The target was an aldoketomutase from Alphaproteobacteria, possibly just one domain of the protein. The site was a stretch of beta strands and neighbouring loops, offering a mix of hydrophobic side chains, charges and exposed backbone.

Target sequence: MADKDAAKGVRPSVYGFGIGVSDLKRSNAFYTELLGMKRVMDFSLSHMDEIVLLYPDGGSSLVLMHWTDGSTRDYANNPVKIVVRLEDPKAVADKIRAAGYRIIREPEPAPEVGGFIVGFAKDPDGYLVELLDAKQS

The starting design was a helical minibinder of 68 residues: DDELIDFLYKQFNKMQKENGFEKLTAKEIIKLLDKKEKEILKEVSKSEKKIVKKIFEFTKEYVKIKYS

Predicted complex (target, then binder):
């Protein structure tokens, strides 16, 4: 009865999220240059190329996937929301706008969620990106 | 830490090219990554070790997923 659970240090988590992108270079630039993620791995598989992105002190990784096997893919307007917590979501929104991407909502207090800062943007393939302030007020 | 993370990224790419990961099993690749991680941990500051361990943890987990 006093023995410790050998799996005590292993906890389920969302380890990563894969999204299909029409142009790896363009999407990599969006998430690294505008959103501040870091590119940590590339994979060249028989049917796709992948770029693995993450925030070094954050939790889950984001995997950009582009099929190379000649199959038909619809990368646009998929009903997926990517949620990131940022030190300065307003500055990130400014970078996104300056790069020519859509800002759906400027990061600002949202009464419907208790005044927390919430912003929305579209990535290069139309994925919804929710911009949260890591410093909750 | 941007420079460190970019360095680790370049090291992984170099290992892939030099060892031909497509011809290796996940176990063989992880063995190479374990060895490289030990080498790098000897060369970085105490504050940098956390980031190195985290990046290698992610790398090894993705290798398990992508290779047999």

Its first and third helices faced the target. Each variant was made from the best design so far, called the template here. All structures were computed, as was every verdict on whether a mutation helped, hurt or made no difference, and nothing was measured.

## Variant 1: F12->D and Q16->E

Carrying F12->D and Q16->E, the binder was predicted to bind far worse than the template. In helix 1, F12 had rested against target M41 and F43, while Q16 hydrogen-bonded to the backbone of target D42. The variant could not be placed reliably, so its contacts were unknown. Trading a hydrophobic ring and a neutral amide for acids was probably a poor match for a greasy patch beside an aspartate.

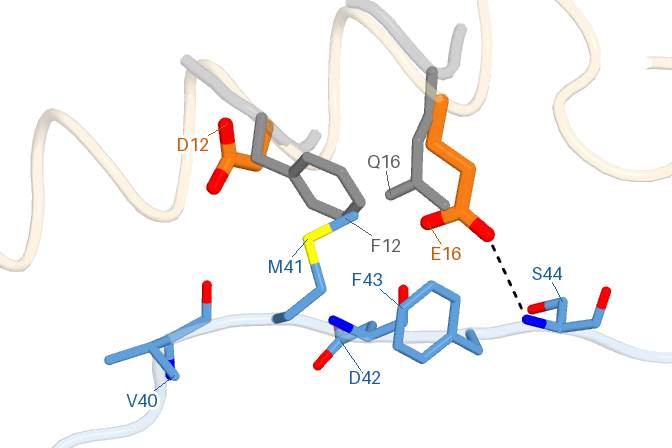
F12->D and Q16->E near target M41, D42 and F43, with old side chains in gray, new ones in orange and target residues in blue. In every panel, a dashed line is a polar contact in that particular model; the description keeps to bonds found in a majority of the models.

## Variant 2: Y9->W and T59->W

With Y9->W and T59->W in place, the binder was expected to hold the target far less well. Y9 in helix 1 had lain along target R39 through D42, hydrogen-bonding to R39 and D42, and T59 in helix 3 had touched target M41. No dependable model of the new complex emerged. The tryptophans may have been too bulky to let the helices settle against that strand.

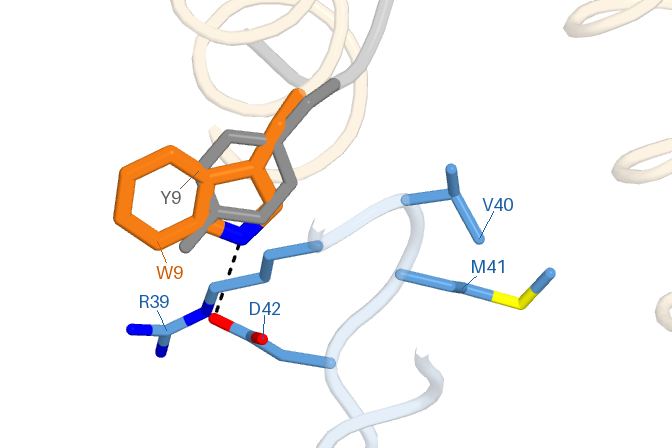
Y9->W beside target R39, V40, M41 and D42.

## Variant 3: F12->P and Y62->I

For F12->P with Y62->I, predicted binding went down. Besides removing the ring at position 12, this took away a helix 3 tyrosine that had touched target Y15, M41, F43, V52 and V63 and hydrogen-bonded to target S61. The binding geometry was again uncertain. Either mutation could have been responsible, since proline tends to disrupt a helix and isoleucine has neither the reach nor the hydroxyl of tyrosine.

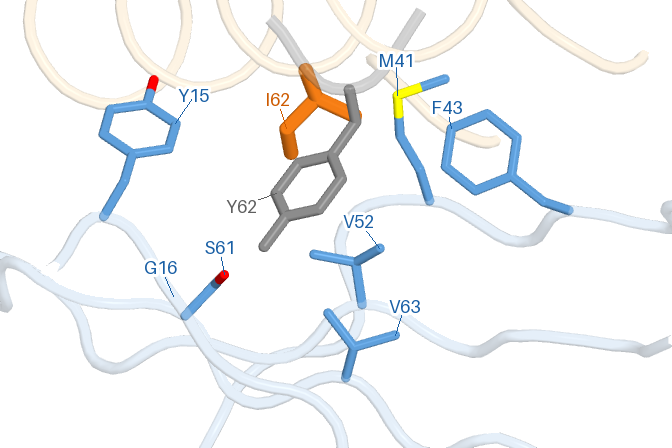
Y62->I among target Y15, M41, F43, V52, S61 and V63.

## Variant 4: I5->V and K54->R

Owing to I5->V and K54->R, the modelled complex strengthened. V5 in helix 1 kept the isoleucine's contacts with target K38 and P56. In helix 3, K54 had hydrogen-bonded to the backbone of target P56 and G58, and arginine extended that network to Y55 and G59 of the same loop. A guanidinium group can donate to several carbonyls at once, which made it the likelier contributor, although it was not tested alone.

Elsewhere, binder D6 gained a salt bridge to target K38, while binder F12, Q16 and I55 lost their respective contacts with target F43, D42 and L54. This variant became the template.

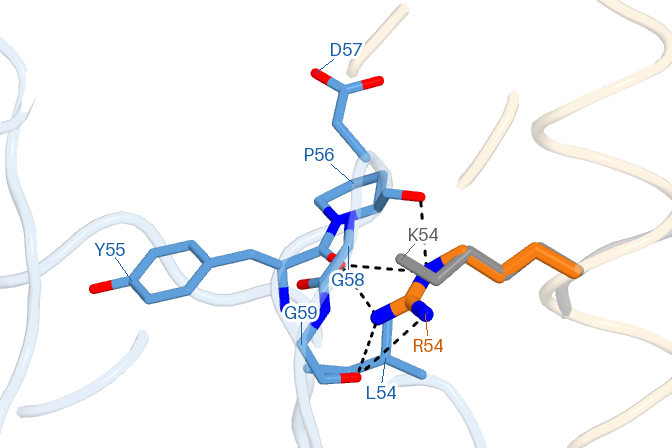
K54->R at the target segment from L54 to G59.

## Variant 5: F58->V and T59->V

Carrying F58->V and T59->V in helix 3, the binder was predicted to bind better than the template. F58 had touched target Y15, L54 and S61, whereas valine touched only L54. V59 stayed against target M41, with a methyl group in place of threonine's hydroxyl, a sensible match for methionine.

Binder Q16 and F21 also closed onto target M41, and Q16 regained its backbone hydrogen bond to target D42. In exchange, binder R54 let go of target D57, and binder Y62 of target M41. The smaller, nonpolar pair may have let the binder sit more snugly. Both mutations were carried forward into the new template.

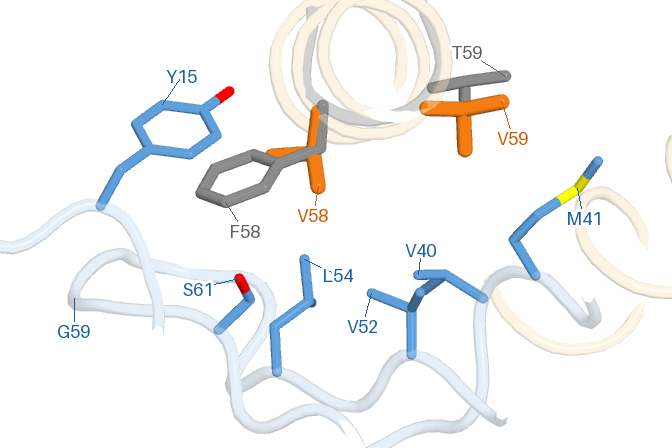
F58->V and T59->V facing target Y15, M41, L54 and S61.

## Variant 6: Q16->D and Y62->A

With Q16->D and Y62->A in place, the binder was expected to bind less well. The shorter aspartate hardly reached target M41 and D42, both of which glutamine had engaged. Alanine kept target F43 but gave up Y15, V52, S61 and V63, including the hydrogen bond to S61. New contacts from binder V58 to target Y15 and from binder K66 to target E50 apparently did not make up the difference.

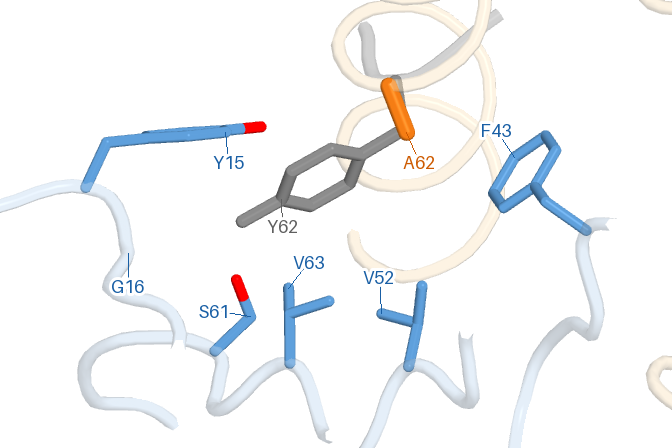
Y62->A with target Y15, F43, V52, S61 and V63.

## Variant 7: R54->Y and Y62->A

For R54->Y with Y62->A, the predicted direction was downward. Y54 lay against target L54, P56 and G58, but of arginine's backbone hydrogen bonds it kept only that to target G59. A62 again reached only target F43. Both positions had lost interactions, so the cost could not be assigned to either one.

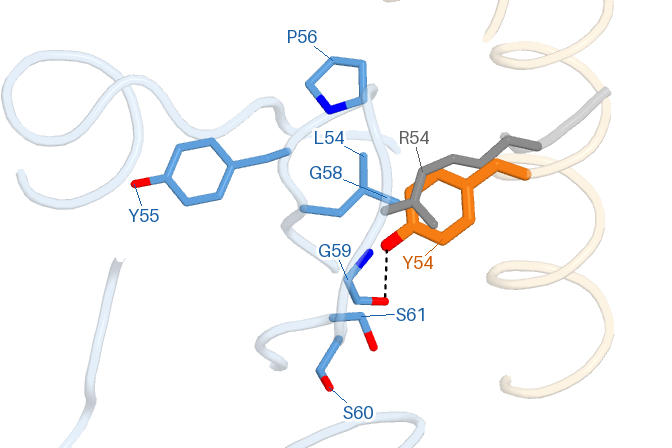
R54->Y beside target L54, Y55, P56, G58 and G59.

## Variant 8: Q11->E and N19->Y

After Q11->E and N19->Y, the modelled complex held about as well as before. Neither helix 1 position made a lasting contact with the target, before or after mutation, which probably explained why a new charge and a large ring were tolerated. The template stayed as it was.

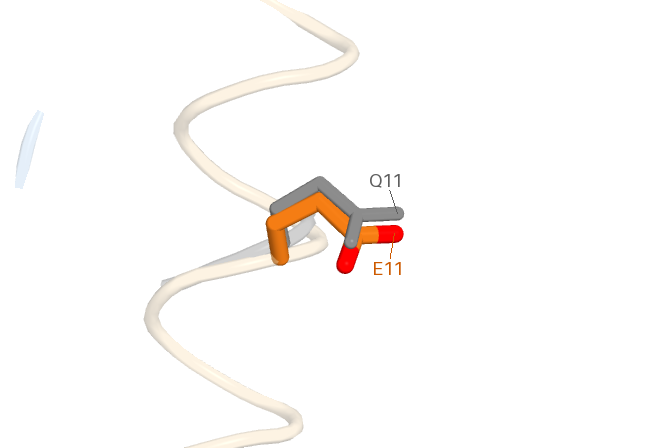
Q11->E, with no target residue near enough to be drawn.

## Variant 9: V5->K and R54->H

Carrying V5->K and R54->H, the binder was predicted to bind far worse than the template. K5 still touched target K38 and P56, though it brought a positive charge close to that lysine. H54 only grazed target L54, P56 and G58, and the backbone hydrogen bonds were gone. Histidine was probably too short to hold the loop, and charge repulsion at position 5 may have added to the loss.

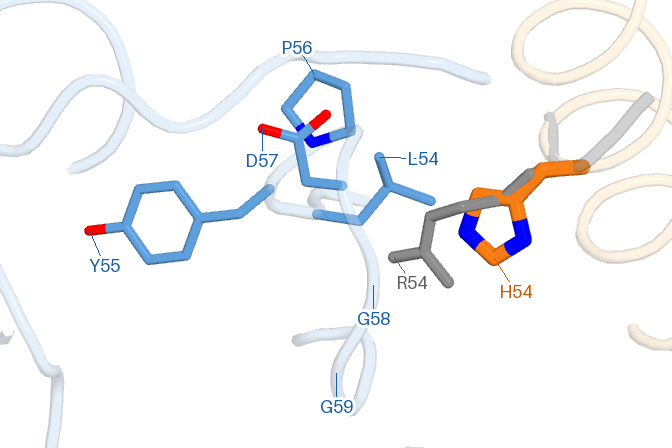
R54->H next to target residues L54 through G59.

## Variant 10: Y9->W and F12->T

With Y9->W and F12->T in place, weaker binding was expected. Tryptophan kept target R39, V40 and D42 within reach and still hydrogen-bonded to D42, but lost the hydrogen bond to R39 and the contact with M41. T12 merely brushed target V40 and M41. Both mutations thus drew helix 1 side chains away from the methionine, a plausible reason for the decline.

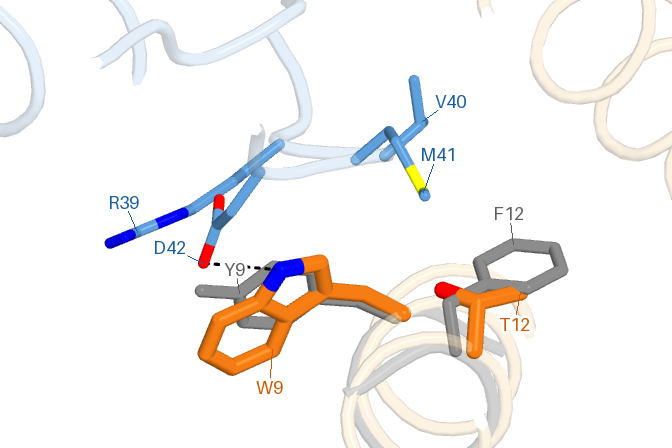
Y9->W and F12->T along target R39, V40, M41 and D42.

## Variant 11: R54->L and V59->L

For R54->L with V59->L, predicted binding fell steeply. Leucine at binder position 54 touched target P56, but its side chain had no hydrogen bonds to offer the loop. L59 still met target M41, and binder Y62 regained that contact, yet binder Q16 and F21 lost it and binder I55 left target V40. The larger leucine may have pushed its neighbours off the strand while the hold on the loop was also lost.

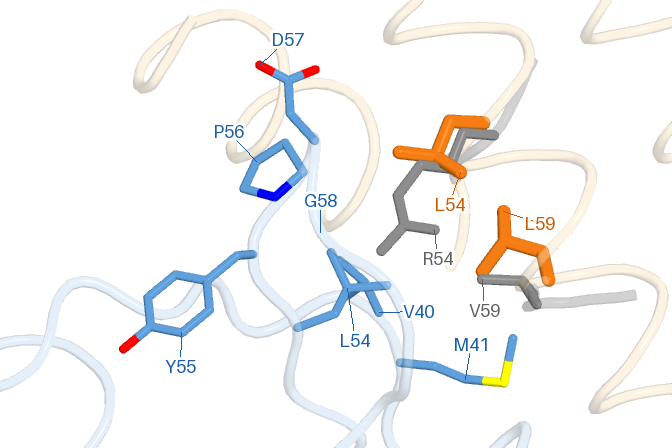
R54->L and V59->L with target V40, M41 and L54 through G58.

## Variant 12: V58->Q and Y67->A

Owing to V58->Q and Y67->A, the modelled complex weakened greatly. Q58 kept target L54 and added target Y15, while A67, at the end of helix 3, lost the tyrosine's contact with target F43. The contacts alone did not explain so large a drop. One possibility was the cost of burying a polar amide against leucine.

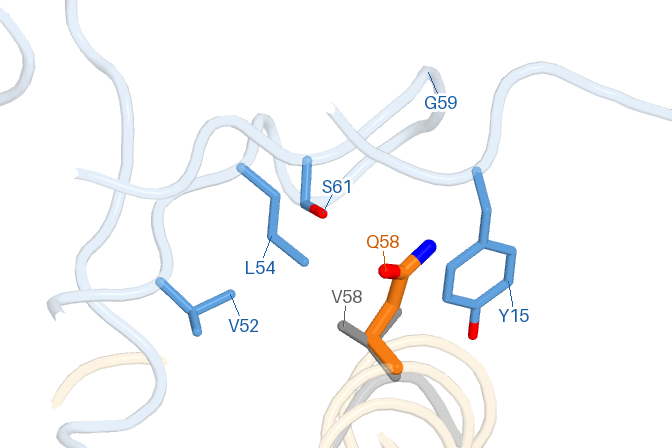
V58->Q near target Y15, V52, L54 and S61.

## Variant 13: E61->Q and Y62->A

Carrying E61->Q and Y62->A, the binder was predicted to bind worse than the template. Q61 in helix 3 leaned on target Y15 as the glutamate had, whereas A62 once more kept only target F43. This pointed to the missing tyrosine as the main cost, although an effect of removing the charge at position 61 could not be excluded.

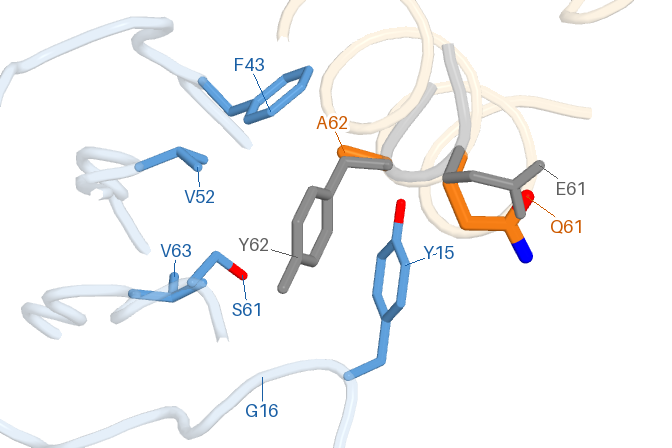
Y62->A and E61->Q facing target Y15, F43, V52, S61 and V63.

## Variant 14: V58->L and Y62->W

With V58->L and Y62->W in place, the binder was expected to bind far less well. L58 reached target Y15 as well as L54. W62 preserved most of the tyrosine's contacts, even the hydrogen bond to target S61, and exchanged target V52 for G16. Little in those contacts accounted for the result, though enlarging side chains one helical turn apart may have crowded the interface.

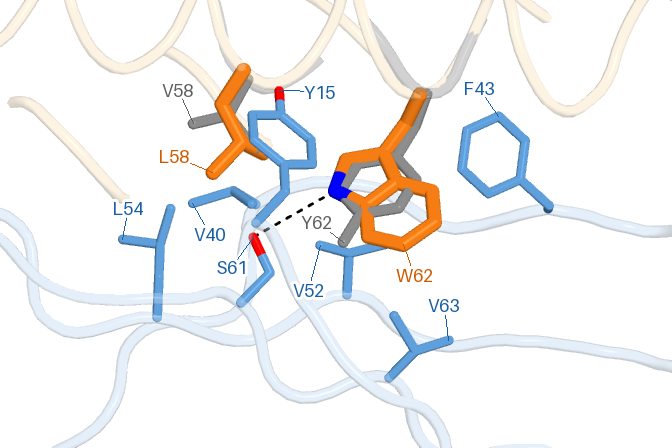
Y62->W and V58->L among target Y15, F43, V52, L54, S61 and V63.

## Variant 15: E57->D and Y67->M

For E57->D with Y67->M, predicted binding stayed about level. Either acid at position 57 in helix 3 only skimmed target Y15. M67 lost the contact with target F43, while binder K66 gained packing against target E50. The ring at position 67 therefore seemed dispensable, which cast more suspicion on V58->Q in variant 12. Neither mutation was kept.

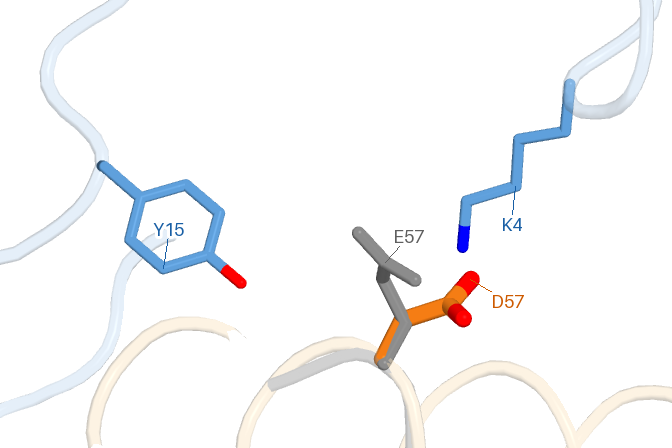
E57->D with target K4 and Y15.

## Variant 16: V58->K and V59->Y

Owing to V58->K and V59->Y, the modelled complex became far weaker. Both residues kept the valines' contacts and added hydrogen bonds, K58 to target S61 and the Y15 backbone, and Y59 to the backbone of target V40. As in variant 11, however, binder Q16 and F21 came off target M41, and binder I55 off target V40. Extra bulk and a partly buried charge probably cost more than the new bonds returned.

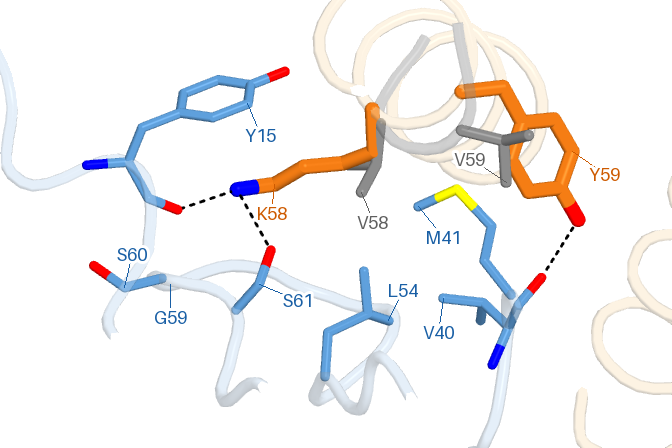
V58->K and V59->Y against target Y15, V40, M41, L54 and S61.

## The resulting design and the target's preferences

The best design overall was variant 5, which combined I5->V, K54->R, F58->V and T59->V. It was predicted to bind far better than the starting design, and its interface was modelled with confidence.

Final sequence: DDELVDFLYKQFNKMQKENGFEKLTAKEIIKLLDKKEKEILKEVSKSEKKIVKRIFEVVKEYVKIKYS

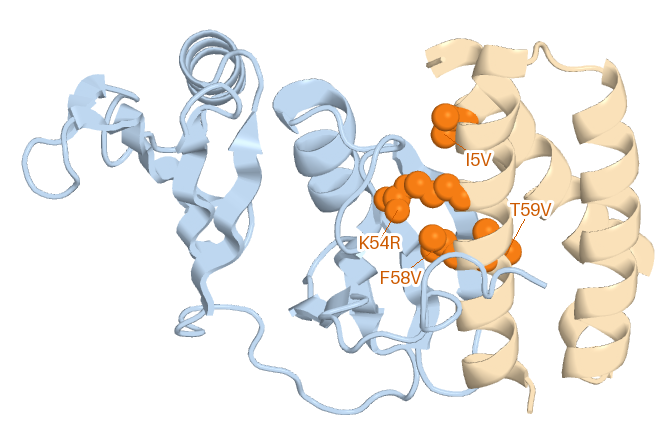
The whole final complex, with the target in pale blue, the binder in pale orange and the side chains changed from the start as orange spheres.

Since mutations always came in pairs, the preferences at single positions were inferences. The predictions favored arginine at binder position 54, where a long hydrogen-bond donor engaged the backbone of the target's Y55 to G59 loop. They also favored tyrosine at 62, with its ring against target Y15, F43, V52 and V63 and a hydrogen bond to target S61. Between these, small nonpolar valines at 58 and 59 suited target L54 and M41. On helix 1, the preferred set was V5 beside target K38 and P56, Y9 along the target's R39 to D42 strand, and aromatic F12 and neutral Q16 around target M41.

The predictions disfavored variants with acids at binder positions 12 and 16, tryptophan at 9 or 62, small residues at 12 or 62, a ring or leucine at 54, or anything larger than valine at 58 and 59, even when it added contacts. Positions 11, 19, 57 and 67 appeared more forgiving.